# Fitting a nanobody to a ciliate sterol carrier protein

A protein surface that mixes greasy and polar groups asks a binder to cover the first without stranding the second away from water. The target here, a putative sterol carrier protein 2 from Ciliophora, posed that problem: its helices offered phenylalanine and methionine among amides and hydroxyls, beside a strand bearing lysines.

Target sequence: MALKSEKLFEQMTPFLAEKGKDLVTKIKAVYHFQVMKTKGGEVTTWTIDLKNGNGKVVKGAEGTPDCTFILLDDDVIALANRTLNPQQAFMNGKMKIKGNMSAATKFTPDLLPIMPKL

Starting nanobody: EVQLVESGGGLVQPGGSLTLSCAASGSNFSILAMAWYRQAPGKKRELVAGIYSDGYKFYMDSVKGRFTISRDNAKNSVYLQMNSLRAEDTAVYYCTALVKDLDTDEELHYWGQGTLVTVSS

Computed backbone of the complex, before any changes:
Amino acid sequence: MALKSEKLFEQMTPFLAEKGKDLVTKIKAVYHFQVMKTKGGEVTTWTIDLKNGNGKVVKGAEGTPDCTFILLDDDVIALANRTLNPQQAFMNGKMKIKGNMSAATKFTPDLLPIMPKL
Amino acid sequence: EVQLVESGGGLVQPGGSLTLSCAASGSNFSILAMAWYRQAPGKKRELVAGIYSDGYKFYMDSVKGRFTISRDNAKNSVYLQMNSLRAEDTAVYYCTALVKDLDTDEELHYWGQGTLVTVSS
């Protein structure tokens, strides 16, 4: 069963081809996203490397992250389409943040491409 | 267990200012974030402003430019300076803290009992 967020993460590759160098310059961090369909379910991990080169996104856990975001698949979609505010998600426990908080605060919704009109 | 004590609420005229304070006390915890929520009569409780453990501050659009959050790490306290107050800022203001229990490594969410702010002529 594929997660809804797979398309979002896969769409980051062409986004980074255009914007990746600027993001790497600004952010200089490696992120993991641990995404599950339901609480306690199977975890799918994505790596967003904004520390090296022009940036890349890969499925799986590569390297050592500066910050890991942990949330449900539906909440990834809601953050990307801006129906869920990231500060509210963190304060409400919908999104857990592990690791460097300074790295976490540099990761803005602008880094997740907005899904084309779904 | 963590306790949150708010203070600083009161009655003020439109355009006025108030400073809200919130102190966190307890043992064997670390603060991940502290924030202020508010609830006006008949409305849902809403996030107002907050500060993360690294010092990053955030504000909801309705209060940007008028409210300023600050923190005293030594006292585990946050302050909300509210300027240019409007009638729509009338609400009970709640301090909240997201903490990590150092014994269990669990994230726990605590709420104060609230302090009333009334903005009226």
């Amino acid at each position: 069963m594929a997660l809804k967020s797979e398309k979002l993460f896969e769409q980051m590759t062409p986004f980074l081809a255009e914007k990746g160098k600027d993001l790497v310059t600004k952010i200089k961090a490696v992120y993991h996203f641990q995404v599950m369909k339901t609480k306690g379910g199977e975890v799918t991990t994505w790596t967003i490397d904004l520390k090296n080169g022009n940036g890349k996104v890969v499925k799986g856990a590569e390297g050592t992250p500066d910050c890991t975001f942990i949330l449900l698949d539906d909440d990834v979609i809601a953050l990307a389409n801006r129906t869920l505010n990231p500060q509210q998600a963190f304060m409400n426990g919908k999104m857990k943040i592990k690791g460097n908080m300074s790295a976490a605060t540099k990761f803005t919704p602008d880094l997740l491409p907005i899904m084309p009109k779904l | 267990e963590v306790q949150l004590v708010e203070s600083g609420g009161g009655l003020v005229q439109p355009g006025g200012s108030l400073t809200l304070s919130c102190a966190a006390s307890g043992s064997n915890f670390s603060i991940l974030a502290m924030a202020w929520y508010r609830q006006a009569p008949g409305k849902k409780r809403e996030l107002v402003a907050g500060i993360y453990s690294d010092g990053y501050k955030f504000y909801m659009d309705s209060v940007k430019g008028r409210f300023t959050i600050s923190r005293d790490n030594a006292k585990n306290s946050v302050y909300l300076q509210m300027n240019s107050l409007r009638a729509e800022d009338t609400a009970v203001y709640y301090c909240t803290a997201l903490v990590k229990d150092l014994d269990t490594d669990e994230e726990l969410h605590y709420w104060g009992q609230g302090t009333l702010v009334t903005v009226s002529s």

Each mutant was made from the current lead, the best design up to that point, and compared with it. Residues are numbered sequentially along each chain, not by an antibody scheme. All structures and effects came from computation, not from experiment.

## 1. Position 100

For binding to the target, arginine in place of Lys100 was predicted to be beneficial. In the binder's third variable loop, CDR3, the lysine had lacked a steady partner. Arginine hydrogen-bonded to the backbone of target Ile97 and lay against target Lys98, gains that apparently outweighed the nearness of like charges. Binder Leu32 also picked up target Phe90, while binder Leu47 and Phe58 reached target Met91. This mutant became the lead.

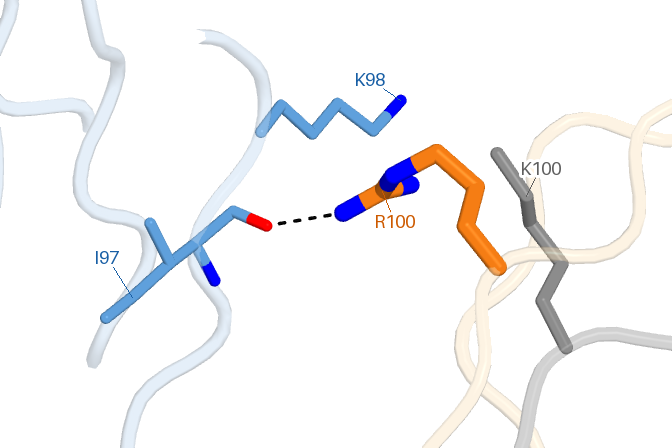
Binder Lys100 (gray) and its arginine replacement (orange) are shown with target Ile97 and Lys98 (blue). Throughout, dashed lines are the polar contacts of just the one model drawn; the description keeps to bonds found in a majority of the models.

## 2. Position 32

With proline in place of Leu32, the model expected binding to fall sharply. The CDR1 leucine had rested on target Phe90, whereas proline only grazed that ring and target Met101. The hydrogen bond from binder Tyr37 to target Asn92 also disappeared. Proline's short reach and constrained backbone may both have contributed.

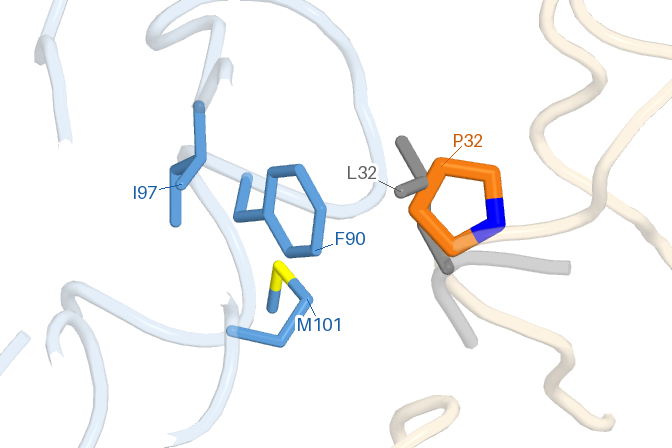
Proline replaces binder Leu32 near target Phe90, Ile97 and Met101.

## 3. Positions 32, 54 and 107

Phenylalanine in place of Leu32, glutamate in place of Asp54 and isoleucine in place of Glu107 produced far looser predicted binding than the current lead. Previously, Asp54 in CDR2 had hydrogen-bonded to target Thr105, and Glu107 in CDR3 to the backbone of target Ile97. An isoleucine side chain cannot form such a bond, but the mutant could not be placed reliably on the target, and no single change could be blamed.

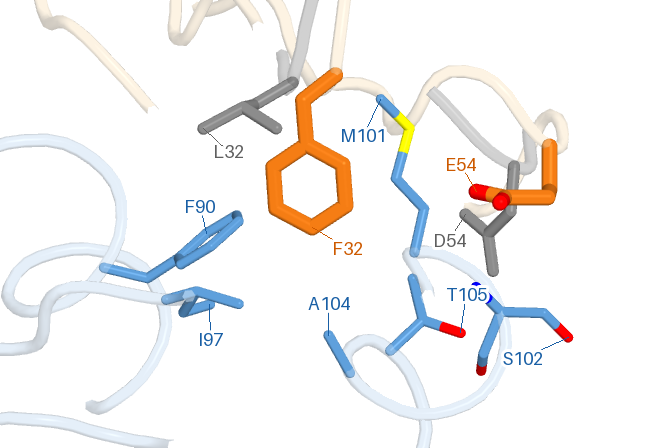
Glutamate replaces binder Asp54 and phenylalanine replaces Leu32, with target Phe90, Met101, Ser102 and Thr105 nearby.

## 4. Position 98

Valine in place of Leu98 was beneficial for modelled binding. The CDR3 leucine had touched target Phe90; valine touched both Phe90 and Met91. Binder Tyr37 and His109 also settled against that methionine, although some contacts were lost, including Tyr37's hydrogen bond to target Asn92. A side chain branching at the beta carbon, next to the backbone, may have suited this hydrophobic patch better. Val98 joined Arg100 in the lead.

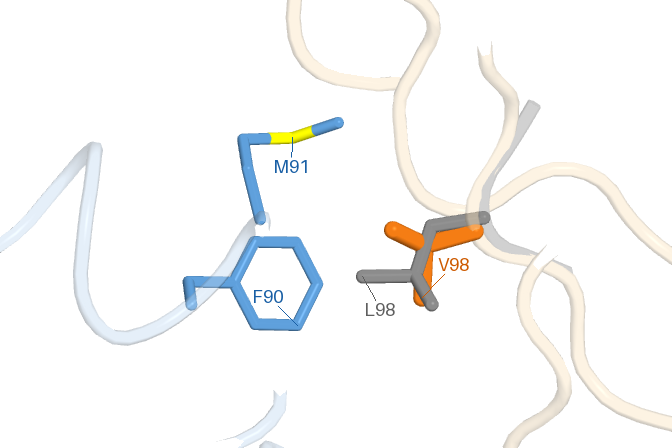
Valine replaces binder Leu98 beside target Phe90 and Met91.

## 5. Positions 54, 56 and 100

For leucine in place of Asp54, isoleucine in place of Tyr56 and tryptophan in place of Arg100, binding was expected to drop steeply. The changes removed side chains that had hydrogen-bonded to target Thr105 and Ile97, plus a ring that had leaned on Thr105. Losing polar partners was a plausible cause, but no trustworthy complex emerged to confirm it.

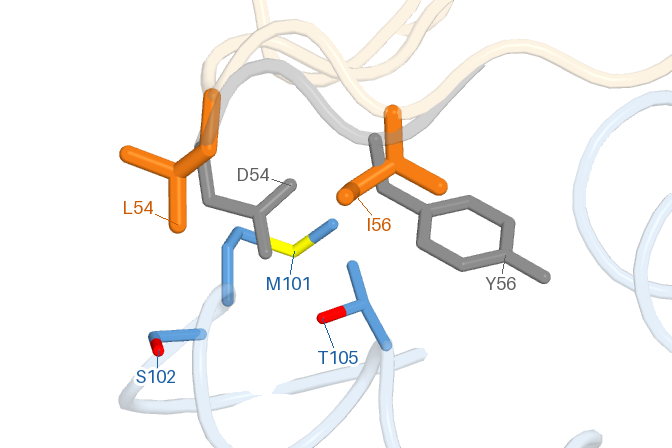
Leucine replaces binder Asp54 and isoleucine replaces Tyr56, near target Met101, Ser102 and Thr105.

## 6. Positions 52, 54 and 56

Compared with the current lead, methionine in place of Tyr52, tyrosine in place of Asp54 and threonine in place of Tyr56 gave looser computed binding. Tyr52 had spanned target Phe90, Met101 and Thr105, but methionine kept only Phe90. The new Tyr54 lacked aspartate's hydrogen bond to target Thr105, which binder Thr56 still touched. Together, the changes seemed to weaken CDR2's hold on this helical surface.

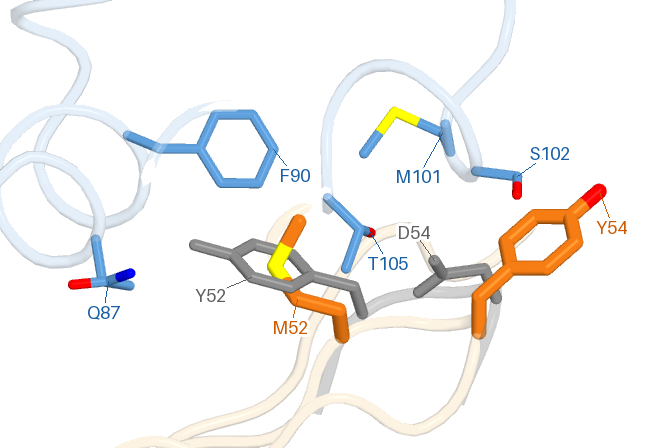
Methionine replaces binder Tyr52 and tyrosine replaces Asp54, opposite target Phe90, Met101, Ser102 and Thr105.

## 7. Positions 32, 52 and 53

Isoleucine in place of Leu32, glutamate in place of Tyr52 and threonine in place of Ser53 were very harmful to predicted binding. Leu32 and Tyr52 had both covered target Phe90, while Ser53 had merely brushed target Met101. Burying a carboxylate there would probably be costly, but the model found no dependable arrangement, so this remained conjecture.

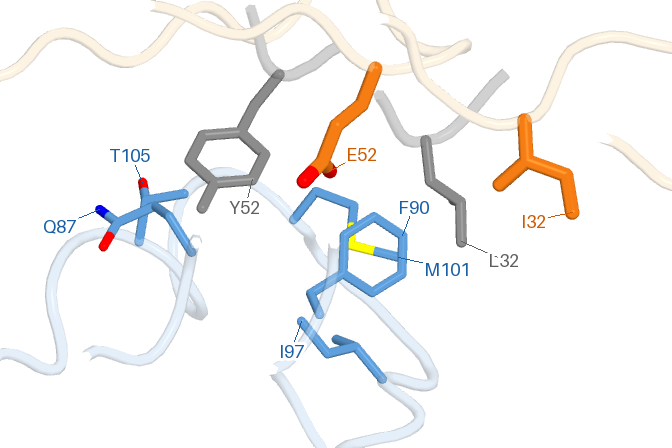
Glutamate replaces binder Tyr52 and isoleucine replaces Leu32, near target Phe90, Met101 and Thr105.

## 8. Position 107

With tyrosine in place of Glu107, the model expected binding to fall. Tyrosine preserved the contact with target Lys96 and the bond to the Ile97 backbone, and it reached target Lys98 as well. However, binder Arg100 lost its own bond to Ile97, and binder Leu47 and His109 lost packing against target Met91. The bulky ring may have been accommodated at their expense.

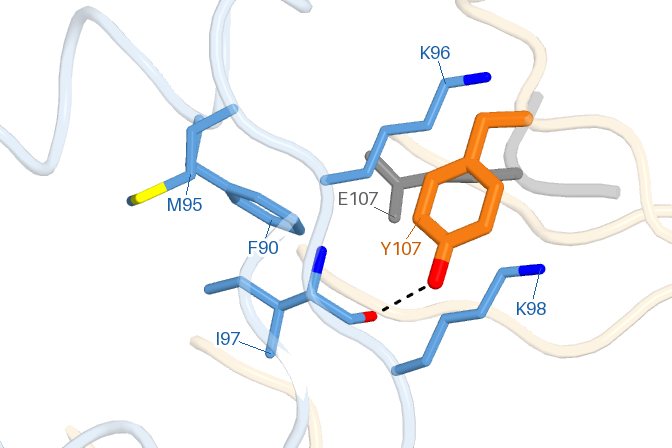
Tyrosine replaces binder Glu107 alongside target Lys96, Ile97 and Lys98.

## 9. Positions 28, 54 and 107

Glycine in place of Asn28, asparagine in place of Asp54 and glutamine in place of Glu107 produced roughly equivalent modelled binding. Position 28, in CDR1, had no steady contact either way. Asn54 hydrogen-bonded to target Ser102 and Thr105, and Gln107 kept the bond to target Ile97. This suggested that hydrogen bonding mattered more than charge at these positions. The lead was unchanged.

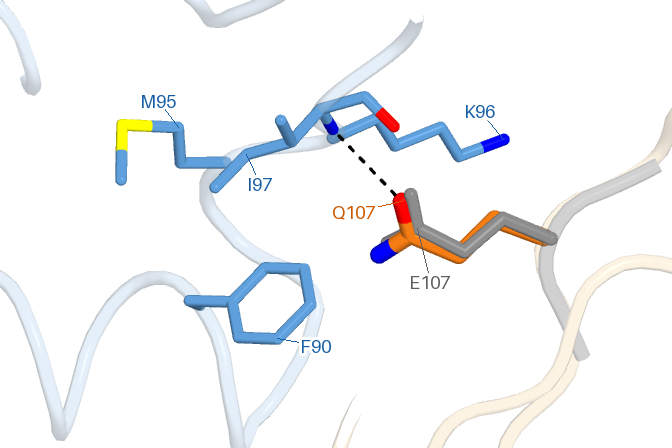
Glutamine replaces binder Glu107 near target Phe90, Lys96 and Ile97.

## 10. Position 105

For binding to the target, lysine in place of Asp105 was computed to be severely harmful. The CDR3 aspartate had formed a salt bridge with target Lys98. Lysine found no lasting partner, the binder shifted, and its Leu47 and His109 no longer pressed on target Met91. Turning an attraction into a repulsion was the likely cause.

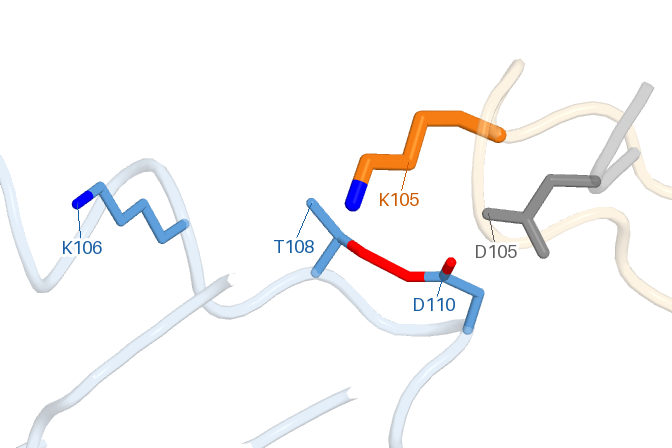
Lysine replaces binder Asp105, with the old binder overlaid on the new pose and target Lys106, Thr108 and Asp110 drawn.

## 11. Position 28

For glycine in place of Asn28 alone, binding was expected to hold. Neither residue engaged the target consistently. Elsewhere, binder Tyr37 regained its bond to target Asn92 and binder Met60 met target Gln88, without evident benefit. The current lead stayed.

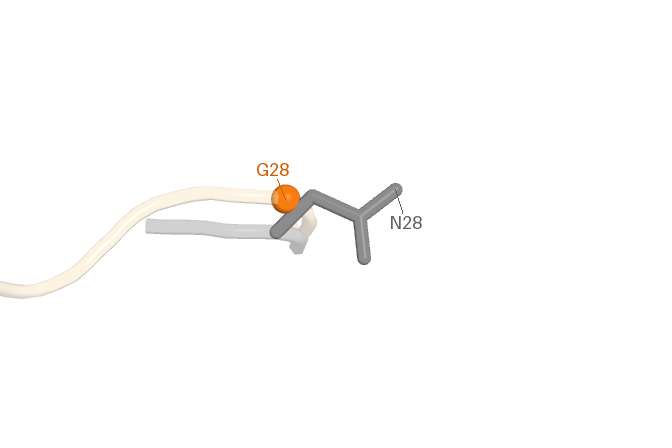
Glycine replaces binder Asn28, with no target residue close enough to draw.

## 12. Positions 28, 56 and 57

Glycine in place of Asn28, valine in place of Tyr56 and proline in place of Lys57 produced tighter predicted binding than the current lead. Valine retained the contact with target Thr105, while positions 28 and 57 still had no steady partners. Binder Leu32 gained packing against target Met101, as did binder Asp54 against Thr105. Since glycine alone had been neutral, a subtle reshaping of CDR2 seemed plausible, though the contributions could not be separated. All three changes were carried forward.

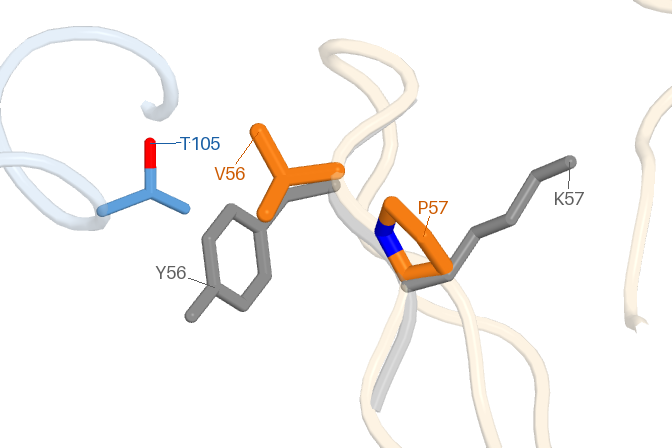
Valine replaces binder Tyr56 and proline replaces Lys57, shown with target Thr105.

## 13. Position 107

Glutamine in place of Glu107 was inconsequential for computed binding. Like the acid, the amide lay against target Lys96 and bonded to the backbone of target Ile97, although binder Asp54 lost touch with target Met101. Negative charge at position 107 therefore appeared dispensable, even beside a lysine. The lead kept glutamate.

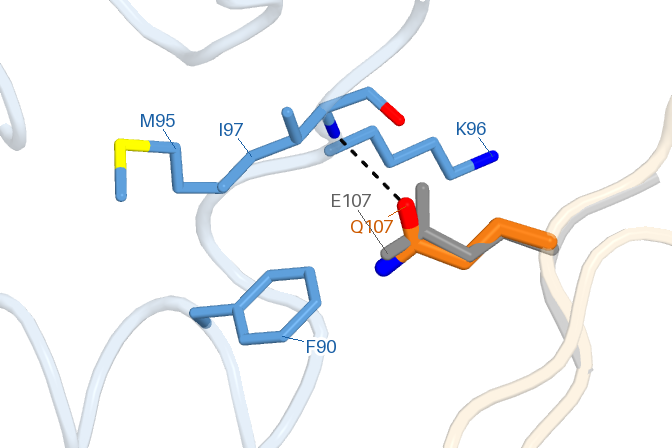
Glutamine replaces binder Glu107 beside target Met95, Lys96 and Ile97.

## 14. Position 98

With isoleucine in place of Val98, the model expected binding to stay level. Both residues covered target Phe90 and Met91. Isoleucine matches leucine in size but branches like valine, so shape seemed a better explanation than size for the preference here. Valine was retained.

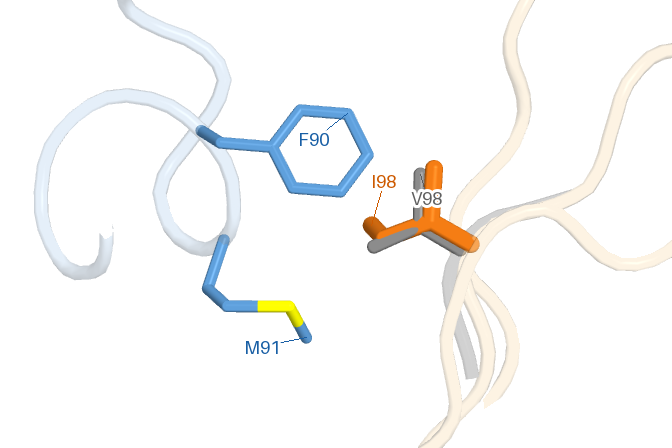
Isoleucine replaces binder Val98 next to target Phe90 and Met91.

## 15. Position 54

Arginine in place of Asp54 gave looser modelled binding than the current lead. Aspartate had nestled against target Met101, Ser102 and Thr105, hydrogen-bonding to the threonine. Arginine touched only Ser102. Its long, positive side chain probably fitted poorly where a short polar group had reached the threonine.

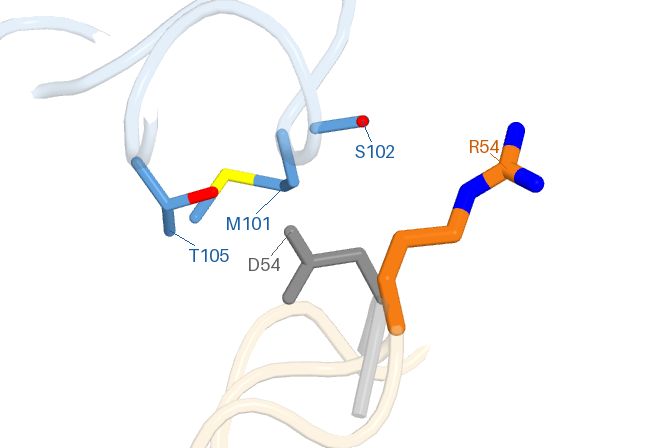
Arginine replaces binder Asp54 near target Met101, Ser102 and Thr105.

## 16. Position 107

For predicted binding, leucine in place of Glu107 was harmful. Leucine still met target Lys96 but lost the bond to the backbone of target Ile97, and binder Arg100 stopped packing against target Lys98. Taken with the glutamine and tyrosine mutants, this suggested a need for a side chain both polar and slender.

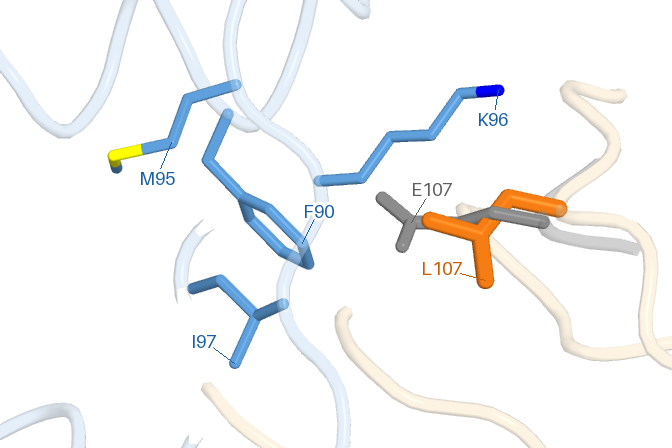
Leucine replaces binder Glu107 near target Phe90, Lys96 and Ile97.

## 17. Positions 54, 58 and 100

With serine in place of Asp54, threonine in place of Phe58 and tryptophan in place of Arg100, binding was expected to fall greatly. Ser54 kept target Ser102 but lost Met101 and Thr105. Thr58, in CDR2, kept target Gln87 but lost Met91. Trp100 lay on target Lys98 without bonding to Ile97. These losses may have added up, but their separate costs were unknown.

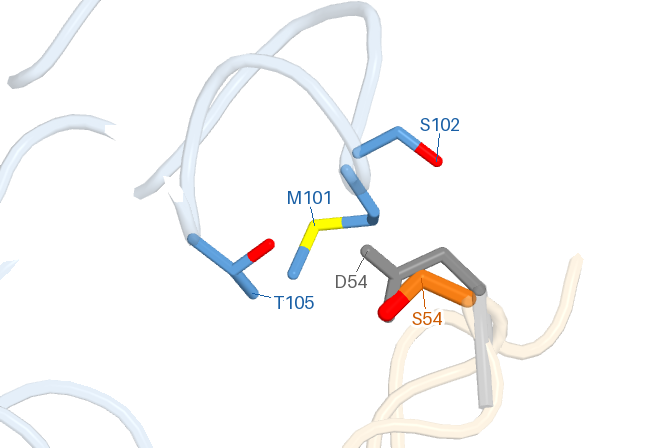
Serine replaces binder Asp54 opposite target Met101, Ser102 and Thr105.

## What this target wants from a binder

Mutant 12 ranked best overall, with far stronger predicted binding than the start and a confidently modelled interface. It differed from the start by Gly28, Val56, Pro57, Val98 and Arg100.

Final nanobody: EVQLVESGGGLVQPGGSLTLSCAASGSGFSILAMAWYRQAPGKKRELVAGIYSDGVPFYMDSVKGRFTISRDNAKNSVYLQMNSLRAEDTAVYYCTAVVRDLDTDEELHYWGQGTLVTVSS

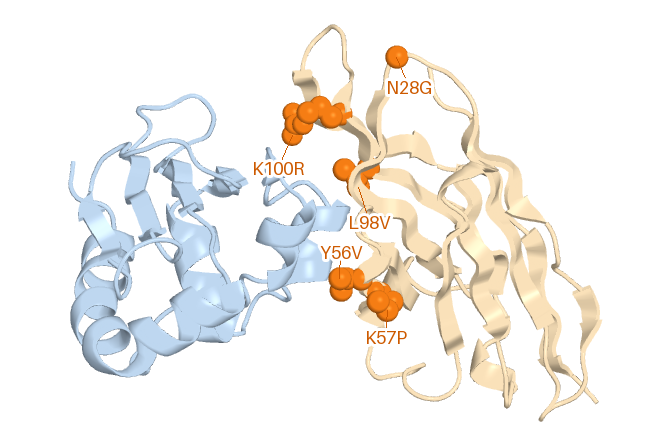
The final complex shows the target in pale blue and the binder in pale orange, with side chains that differ from the start as orange spheres.

The predictions favored a hydrophobic cover over target Phe90, Met91 and Met101. The binder supplied it through leucine at 32, aromatic rings at 52 and 58, and beta-branched valine or isoleucine at 98, supported by Ala33, Ala35, His109 and framework Tyr37 and Leu47. Val56 and Pro57 were favored as part of a group with Gly28.

Around that cover, the model preferred well-matched polar groups on the binder: aspartate, or probably asparagine, at 54 for target Thr105; arginine at 100 and glutamate or glutamine at 107 for the backbone of target Ile97; and aspartate at 105 for target Lys98. The predictions argued against proline at binder position 32, arginine at 54, lysine at 105, and leucine or tyrosine at 107, and against combinations that stripped several packing or hydrogen-bonding groups at once.